Nanobody mutants against a Lactuca glycosyltransferase family 92 protein

Target sequence: MWHVRLLNTPFNPKVVYDGHPTLFTIKLYHGGEFTKYPDVRYIDGTVNYVDMVDIDEFSVHELDAIMKGFRYGFPPVIYYHFLVPGGDFHFGLRPLGNDQDVANFSQYASEHKVMKVYTECNVRVSGLSILSM

Starting nanobody: QVQLQESGGGLVQAGGSLRLSCKASGILLRIFPVTWYRQAPGKERELVALISTKDISVTVDSVKGRFTISRDNVQNTVYLEMNNLKPEDTAVYYCNAFNSKTFKTYWGQGTQVTVSS

A model of the two together, with the target as the first chain:
């Protein structure tokens, strides 16, 4: 079972997970949003670390459970992306919304042990679209 | 009411061993990840060892091979076996239980470990 890391706690996943090939850490960016092309950045968010995540048990449902723990409710719908290790937001940002996306994500997680995941709520669409329509 | 109580600390010579206990009341530790932390005077609190709800255990680099975390669900207790102790291991040791559904954490009051050279 995963847990949310206490802030300012040193933790080196590559050393700590030695002997546990399926364990990894999510560096979770949440509560913010992506800026628009061409200079895409993630702004106004918070960062937390989620440790002891198991590749063999990981799914979008586990991400939803993590977000519920941070008190994100439904609606709105939460969208997830991950950053390919060493990539940038223009070419390295990938969706994380179905089983194929999880399979792609898991290949990087096994080697790199820390994966960056970004969350985005569909609040702008829900609020503004309702008023426009 | 939830309480975590650490015990088993004390004064020990370098190279010696101690076993710390974290006994819980008001919760069942079997359903919580449990972490041992330590804090030396003037230093930040640091993670030492963690055991998952499936009894998968990990330790940080500075204590790997010397410390072992384990769980006894009948006694509702988590242990930290500390071997080959060094003066650098001198700290107050705390146990922490994390609830993944509510994000509540439970802390003990700590137990002092002092390792003399």
């Amino acid at each position: 079972m995963w847990h949310v890391r206490l802030l300012n706690t040193p933790f080196n996943p590559k050393v700590v997970y030695d002997g546990h090939p399926t364990l990894f850490t999510i560096k979770l960016y949440h509560g913010g949003e992506f800026t628009k092309y061409p200079d895409v950045r993630y702004i106004d968010g918070t960062v937390n670390y989620v440790d002891m995540v198991d590749i063999d048990e990981f799914s979008v449902h586990e991400l939803d459970a993590i977000m519920k723990g941070f008190r994100y409710g439904f609606p709105p719908v939460i969208y997830y992306h991950f950053l390919v290790p060493g990539g940038d937001f223009h070419f390295g940002l990938r969706p994380l919304g179905n089983d194929q996306d999880v399979a792609n994500f898991s290949q990087y997680a096994s080697e790199h042990k820390v994966m960056k995941v970004y969350t985005e709520c569909n609040v702008r669409v829900s609020g503004l679209s309702i008023l426009s329509m | 009411q939830v309480q975590l109580q650490e015990s088993g600390g004390g004064l020990v010579q370098a190279g010696g061993s101690l076993r710390l206990s974290c006994k819980a009341s008001g919760i069942l530790l079997r359903i919580f990840p449990v972490t041992w932390y330590r804090q030396a005077p003037g230093k930040e609190r640091e993670l030492v060892a963690l055991i998952s709800t499936k009894d998968i255990s990990v330790t940080v680099d500075s204590v790997k091979g010397r410390f072992t975390i384990s769980r006894d669900n009948v006694q509702n207790t988590v242990y930290l076996e500390m071997n080959n102790l060094k003066p650098e291991d001198t700290a107050v040791y705390y146990c922490n239980a994390f609830n993944s559904k509510t994000f509540k954490t439970y802390w003990g009051q700590g137990t002092q470990v002092t390792v003399s050279s």

The site on this Lactuca protein included an N-terminal loop (Met1 to Phe11), helical patches around Val16 and Phe70, and loops bearing His20, Thr22, Leu23, Met52 and the acidic Asp54 and Glu57. Nanobody numbering is sequential along the chain. All structures and binding effects here were computed, not measured. Each mutant was made from the template, the best design at that point.

Ser57Ala in CDR2, with Ser100Asn and Lys101Ser in CDR3, gave a predicted gain over the starting nanobody. Asn100 kept serine's packing against target Met1 and Trp2 and added a hydrogen bond to the Trp2 backbone. Position 57 kept its backbone hydrogen bond to target His20, and neither residue at 101 had a lasting contact. The longer reach of the amide was a plausible cause, though not isolated. All three changes entered the template.

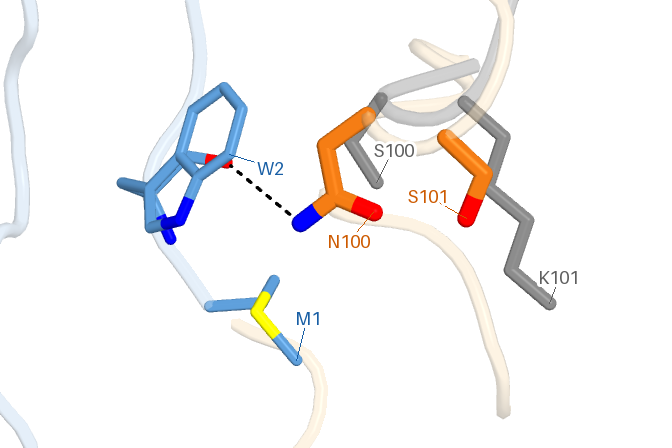
Ser100Asn and Lys101Ser near target Met1 and Trp2, with old side chains gray, new ones orange and target residues blue. Here and below, any dashes link polar atoms that lie close in one sampled model; the text counts only contacts that most of the models share.

Ile56Leu, Val58Tyr and Phe103His were predicted to bind much more weakly. In the template, Ile56 lay against target His20 and Met52, Val58 against Val16 and Met52, and Phe103 among Trp2, Val4, Ile66, Gly69 and Phe70. The mutant could not be placed reliably, so its contacts were unknown. Polar histidine may have suited that hydrophobic cluster poorly, or tyrosine may have crowded position 58.

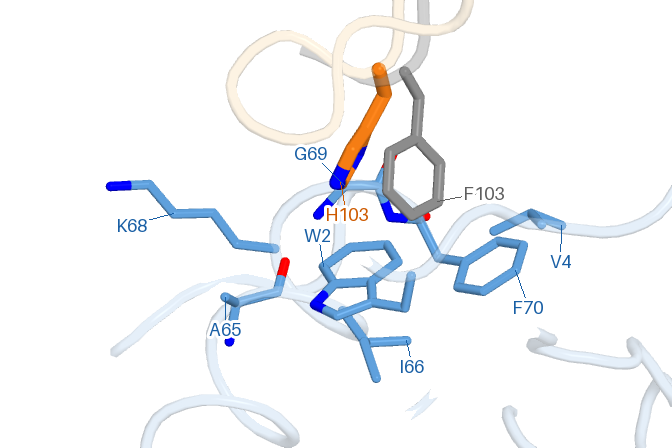
Phe103His, laid onto the template's pose, among target Trp2, Val4, Ile66 and Phe70.

Leu50Val with Phe103Trp produced a large predicted loss. The shorter Val50 kept target His3 but no longer reached Met52, and nanobody Pro33 lost target Met1. Trp103 met the same residues as phenylalanine. Thinner packing at 50 offered one explanation, although the larger ring could also have fitted less well.

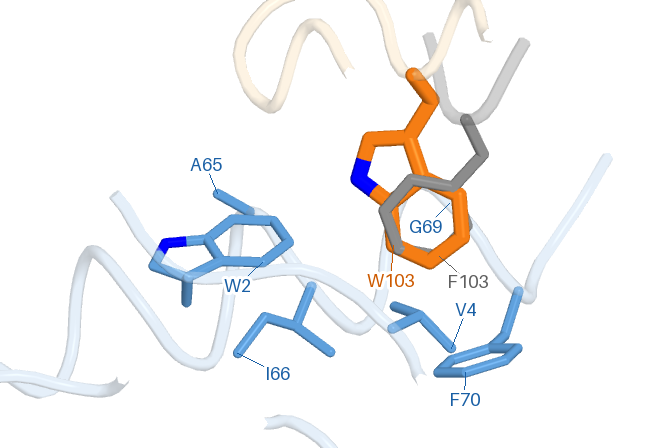
Phe103Trp beside target Trp2, Val4, Ile66, Gly69 and Phe70.

Ser52Ala, Ala57Trp and Val58Pro were expected to reduce affinity sharply. Ala52 settled against target Met1, which serine had only grazed, and Pro58 added target His20 to valine's contacts. However, Trp57 lost the backbone hydrogen bond to His20, nanobody Ile56 traded His20 for target Leu23, Thr53 left target Met1, and Lys54 lost its salt bridge to target Glu57. This suggested a wider disturbance of CDR2 that could not be assigned to one change.

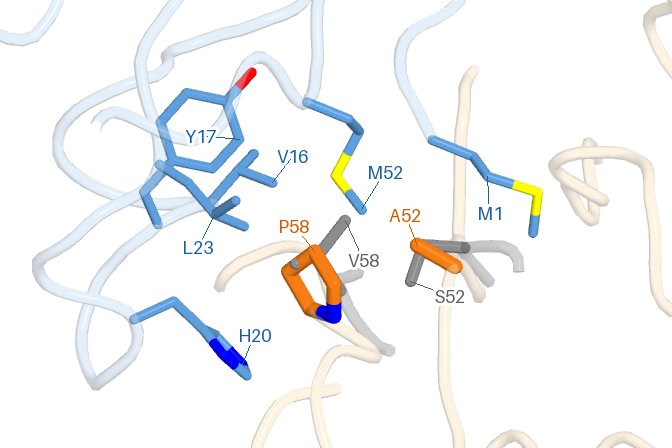
Val58Pro and Ser52Ala with target Met1, Val16, His20 and Met52.

The mutant with Leu50Trp, Ile56Phe and Thr59Val was predicted to bind more weakly. Trp50 retained target His3 and Met52 and added a hydrogen bond to His3. Phe56 rested on target Leu23 instead of His20 and Met52, while position 59 still only brushed target Val16. The added bond apparently did not offset the extra bulk or altered packing.

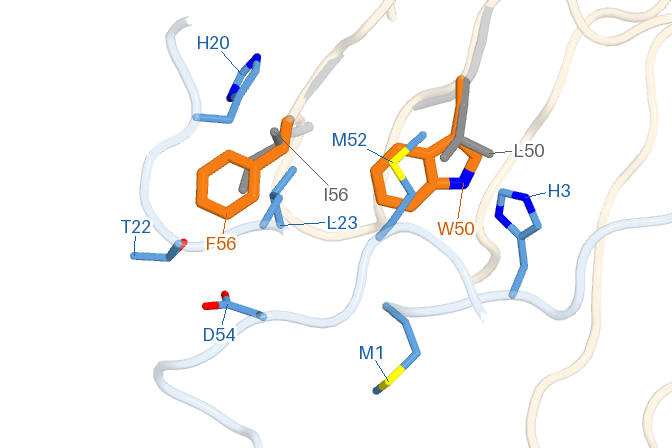
Leu50Trp and Ile56Phe with target His3, His20, Leu23 and Met52.

A predicted loss followed Ile56Leu with Thr59Arg. Leu56 also exchanged target His20 and Met52 for Leu23, and Arg59 remained at the edge of target Val16. Nanobody Lys64 gained a salt bridge to target Asp18, while Pro33 lost target Met1. For a hydrophobic residue at 56, Leu23 alone seemed a poor trade.

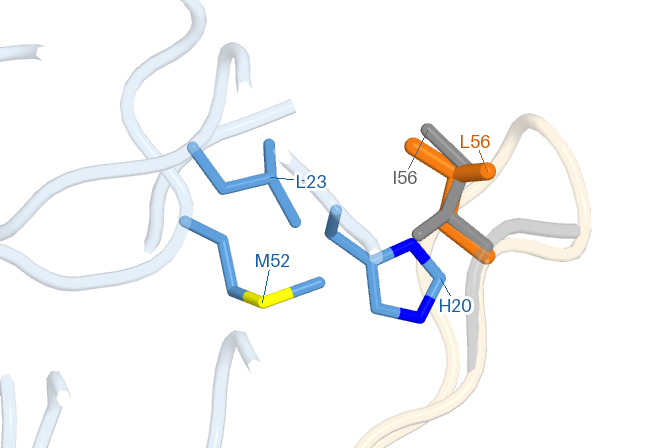
Ile56Leu near target His20, Leu23 and Met52.

Val58Ile and Asn100Val were expected to reduce affinity greatly. Ile58 added target Tyr17 to Val16 and Met52. Val100 kept its packing on target Trp2 but lacked the amide that had bonded to its backbone, and nanobody positions 33, 53 and 100 all lost target Met1. A looser hold on the N-terminus was the likelier cause.

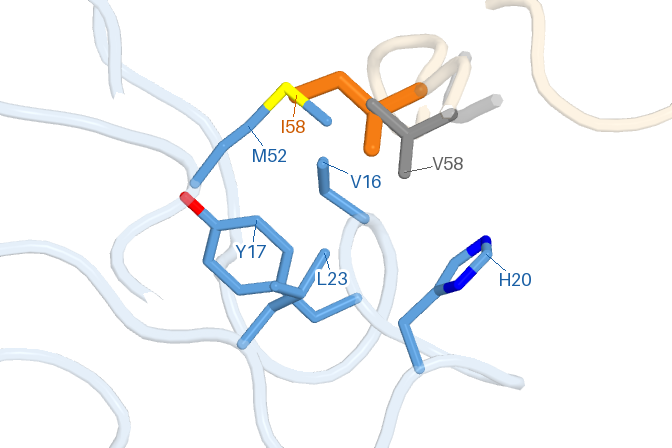
Val58Ile beside target Val16, Tyr17 and Met52.

Lys54Arg with Ala57Met gave a large predicted loss. The salt bridge to target Glu57 and the backbone hydrogen bond to target His20 both survived. Nanobody Tyr37 picked up target Thr9, and Pro33 lost target Met1. These small shifts did not explain the size of the effect.

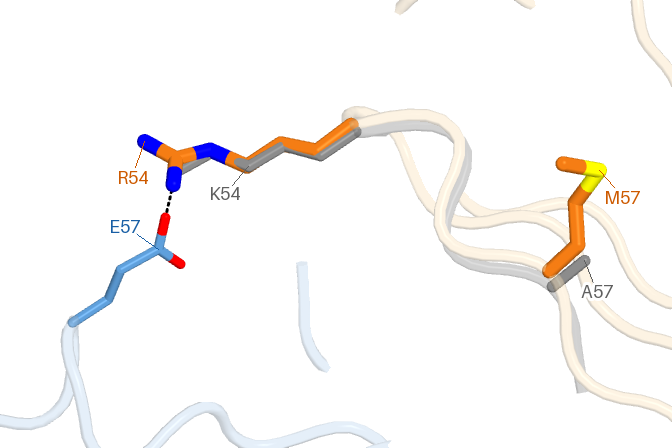
Lys54Arg and Ala57Met with target Glu57.

With Ser52Thr, Thr53Ser and Val58Tyr, the nanobody was predicted to bind far more weakly. The original residues had faced target Met1, Val16 and Met52, but no dependable arrangement emerged for the mutant. Both designs containing Tyr58 had behaved this way, suggesting that the ring was too large, although each carried other changes.

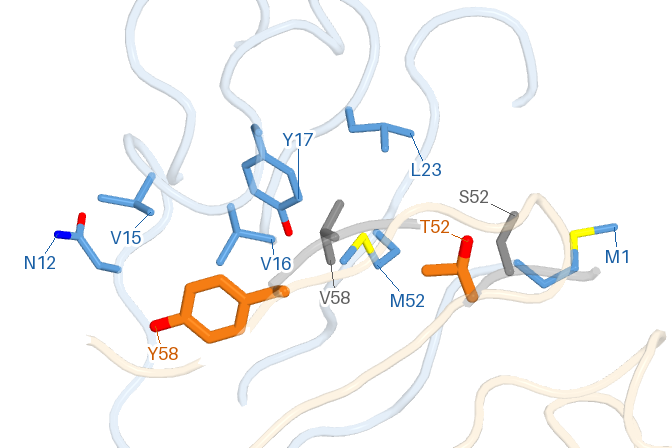
Val58Tyr and Ser52Thr with target Met1, Val16, Tyr17 and Met52.

Ser52His and Lys54Tyr brought a large predicted loss. His52 turned glancing contacts with target Met1 and Met52 into packing and hydrogen-bonded to the Met1 backbone. Tyr54, however, gave up the salt bridge to target Glu57 and found no stable partner. Losing the charge pair may have outweighed the new contacts.

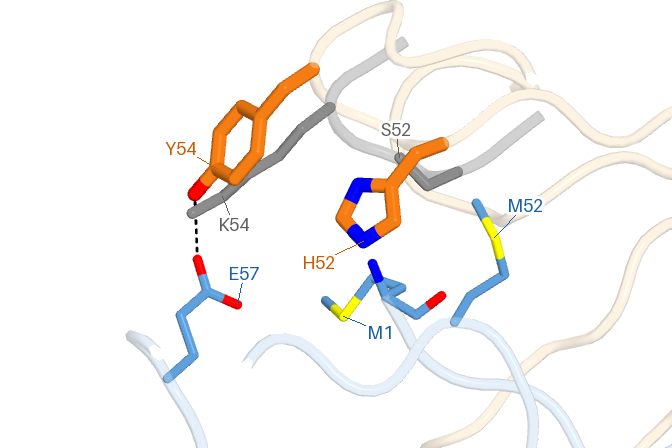
Ser52His and Lys54Tyr with target Met1, Met52 and Glu57.

The mutant with Ile56Lys and Val58Pro was predicted to bind more tightly. Lys56 left target His20 and Met52 for Leu23, as leucine and phenylalanine had, but its amino group also formed a hydrogen bond to target Thr22 and a salt bridge to Asp54. Compact Pro58 kept target Val16 and Met52 and added Tyr17, His20 and Leu23. Nanobody Leu50 reached target Phe11, Lys54 packed against target Glu57, and Lys64 bonded to the target Val16 backbone. Together these apparently outweighed losing Pro33's contact with target His3 and Ala57's bond to target His20. Proline's earlier appearance in a predicted loss suggested that its neighbours mattered. Both changes joined the template.

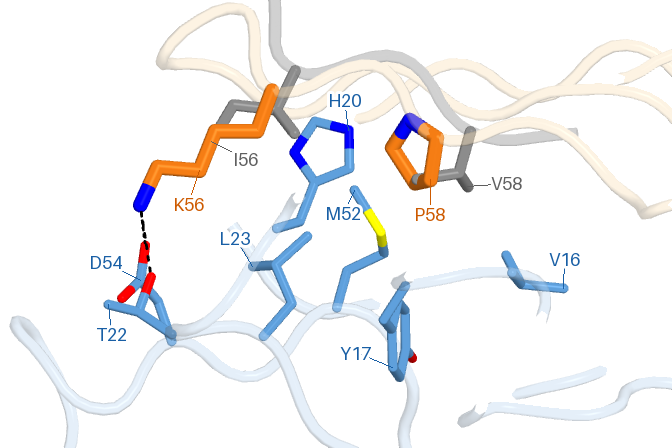
Val58Pro and Ile56Lys with target Val16, Thr22, Leu23, Met52 and Asp54.

Pro33Trp with Pro58Ser was expected to reduce affinity severely. Pro33 had touched target Met1, and Pro58 had filled the patch around target Val16 and Met52. The mutant's position was uncertain, leaving crowding at 33 and lost hydrophobic packing at 58 as possibilities.

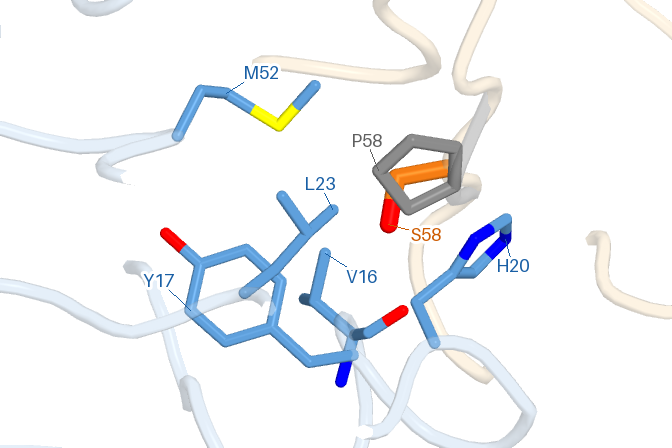
Pro58Ser, laid onto the template's pose, near target Val16, Tyr17, His20, Leu23 and Met52.

Val34Thr in CDR1 and Thr105Asn in CDR3 yielded a predicted gain. Position 34 had no persistent target contact before or after, and Asn105 only skimmed target Leu6, where threonine had made no lasting contact. The contacts did not account for the result. Both changes were carried into the template.

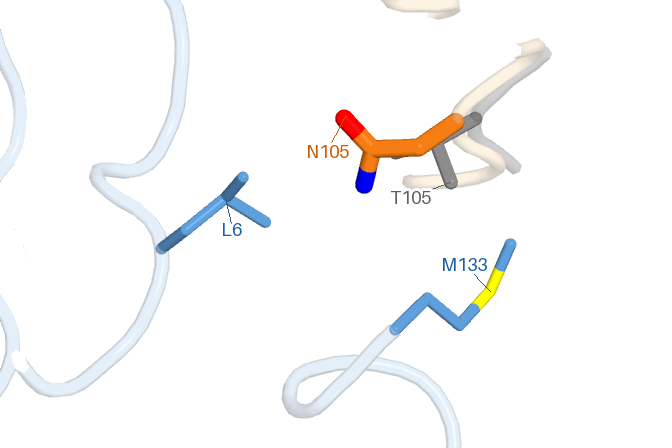
Thr105Asn with target Leu6 and Met133.

For Pro33Arg with Asn100Thr, the predicted loss was large. Both original residues had packed against target Met1, and Asn100 had bonded to the target Trp2 backbone. No reliable complex was obtained. Arginine may have been too bulky, or threonine too short to preserve the bond.

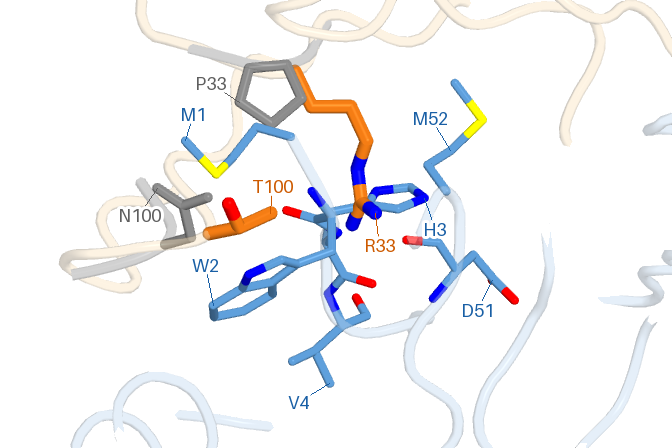
Asn100Thr and Pro33Arg, laid onto the template's pose, near target Met1, Trp2 and His3.

Leu50Gly with Ser52Asn was predicted to bind much more weakly. Leucine had spanned target His3, Phe11 and Met52, whereas glycine scarcely reached Met52. Asn52 packed more closely on Met52 than serine had, but nanobody Lys64 lost its bond to the target Val16 backbone. Removing leucine probably left a gap in the hydrophobic interface.

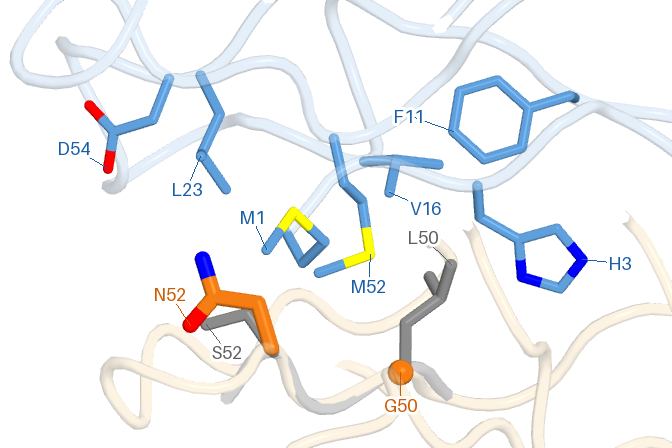
Leu50Gly and Ser52Asn with target Met1, His3, Phe11 and Met52.

The best design carried Val34Thr, Ile56Lys, Ser57Ala, Val58Pro, Ser100Asn, Lys101Ser and Thr105Asn. It was predicted to bind far more tightly than the starting nanobody, with a confidently modelled interface.

Final nanobody: QVQLQESGGGLVQAGGSLRLSCKASGILLRIFPTTWYRQAPGKERELVALISTKDKAPTVDSVKGRFTISRDNVQNTVYLEMNNLKPEDTAVYYCNAFNNSTFKNYWGQGTQVTVSS

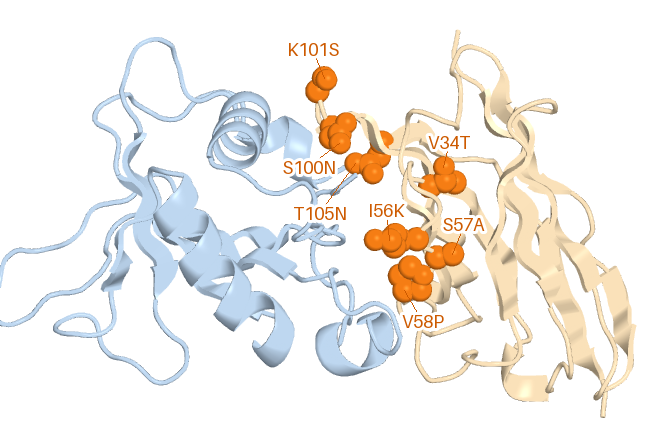
The final complex, with the target pale blue, the nanobody pale orange and side chains that differ from the start as orange spheres.

The predictions favored a CDR3 that covered the target's N-terminal loop, with aromatic Phe98 on Trp2, His3 and Val4, an amide at 100 bonding to the Trp2 backbone, and Phe103 between that loop and the Phe70 helix. In CDR2 they favored a medium-sized hydrophobic residue at 50 and a compact proline at 58 around target Met52, with lysines at 54 and 56 facing target Glu57 and Asp54. Nanobody Pro33 and Thr53 flanked target Met1, while framework Tyr37, Leu47, Asp61, Lys64 and Trp107 extended the packing. Thr34 and Asn105 were favored as a pair, for no evident reason.

Because changes came in groups, the cautions for single positions remained inferences. The predictions argued against bulky residues at 33 or 57, shortening Leu50, removing the charge at 54, leucine or phenylalanine at 56, tyrosine or serine at 58, and replacing Asn100 or Phe103.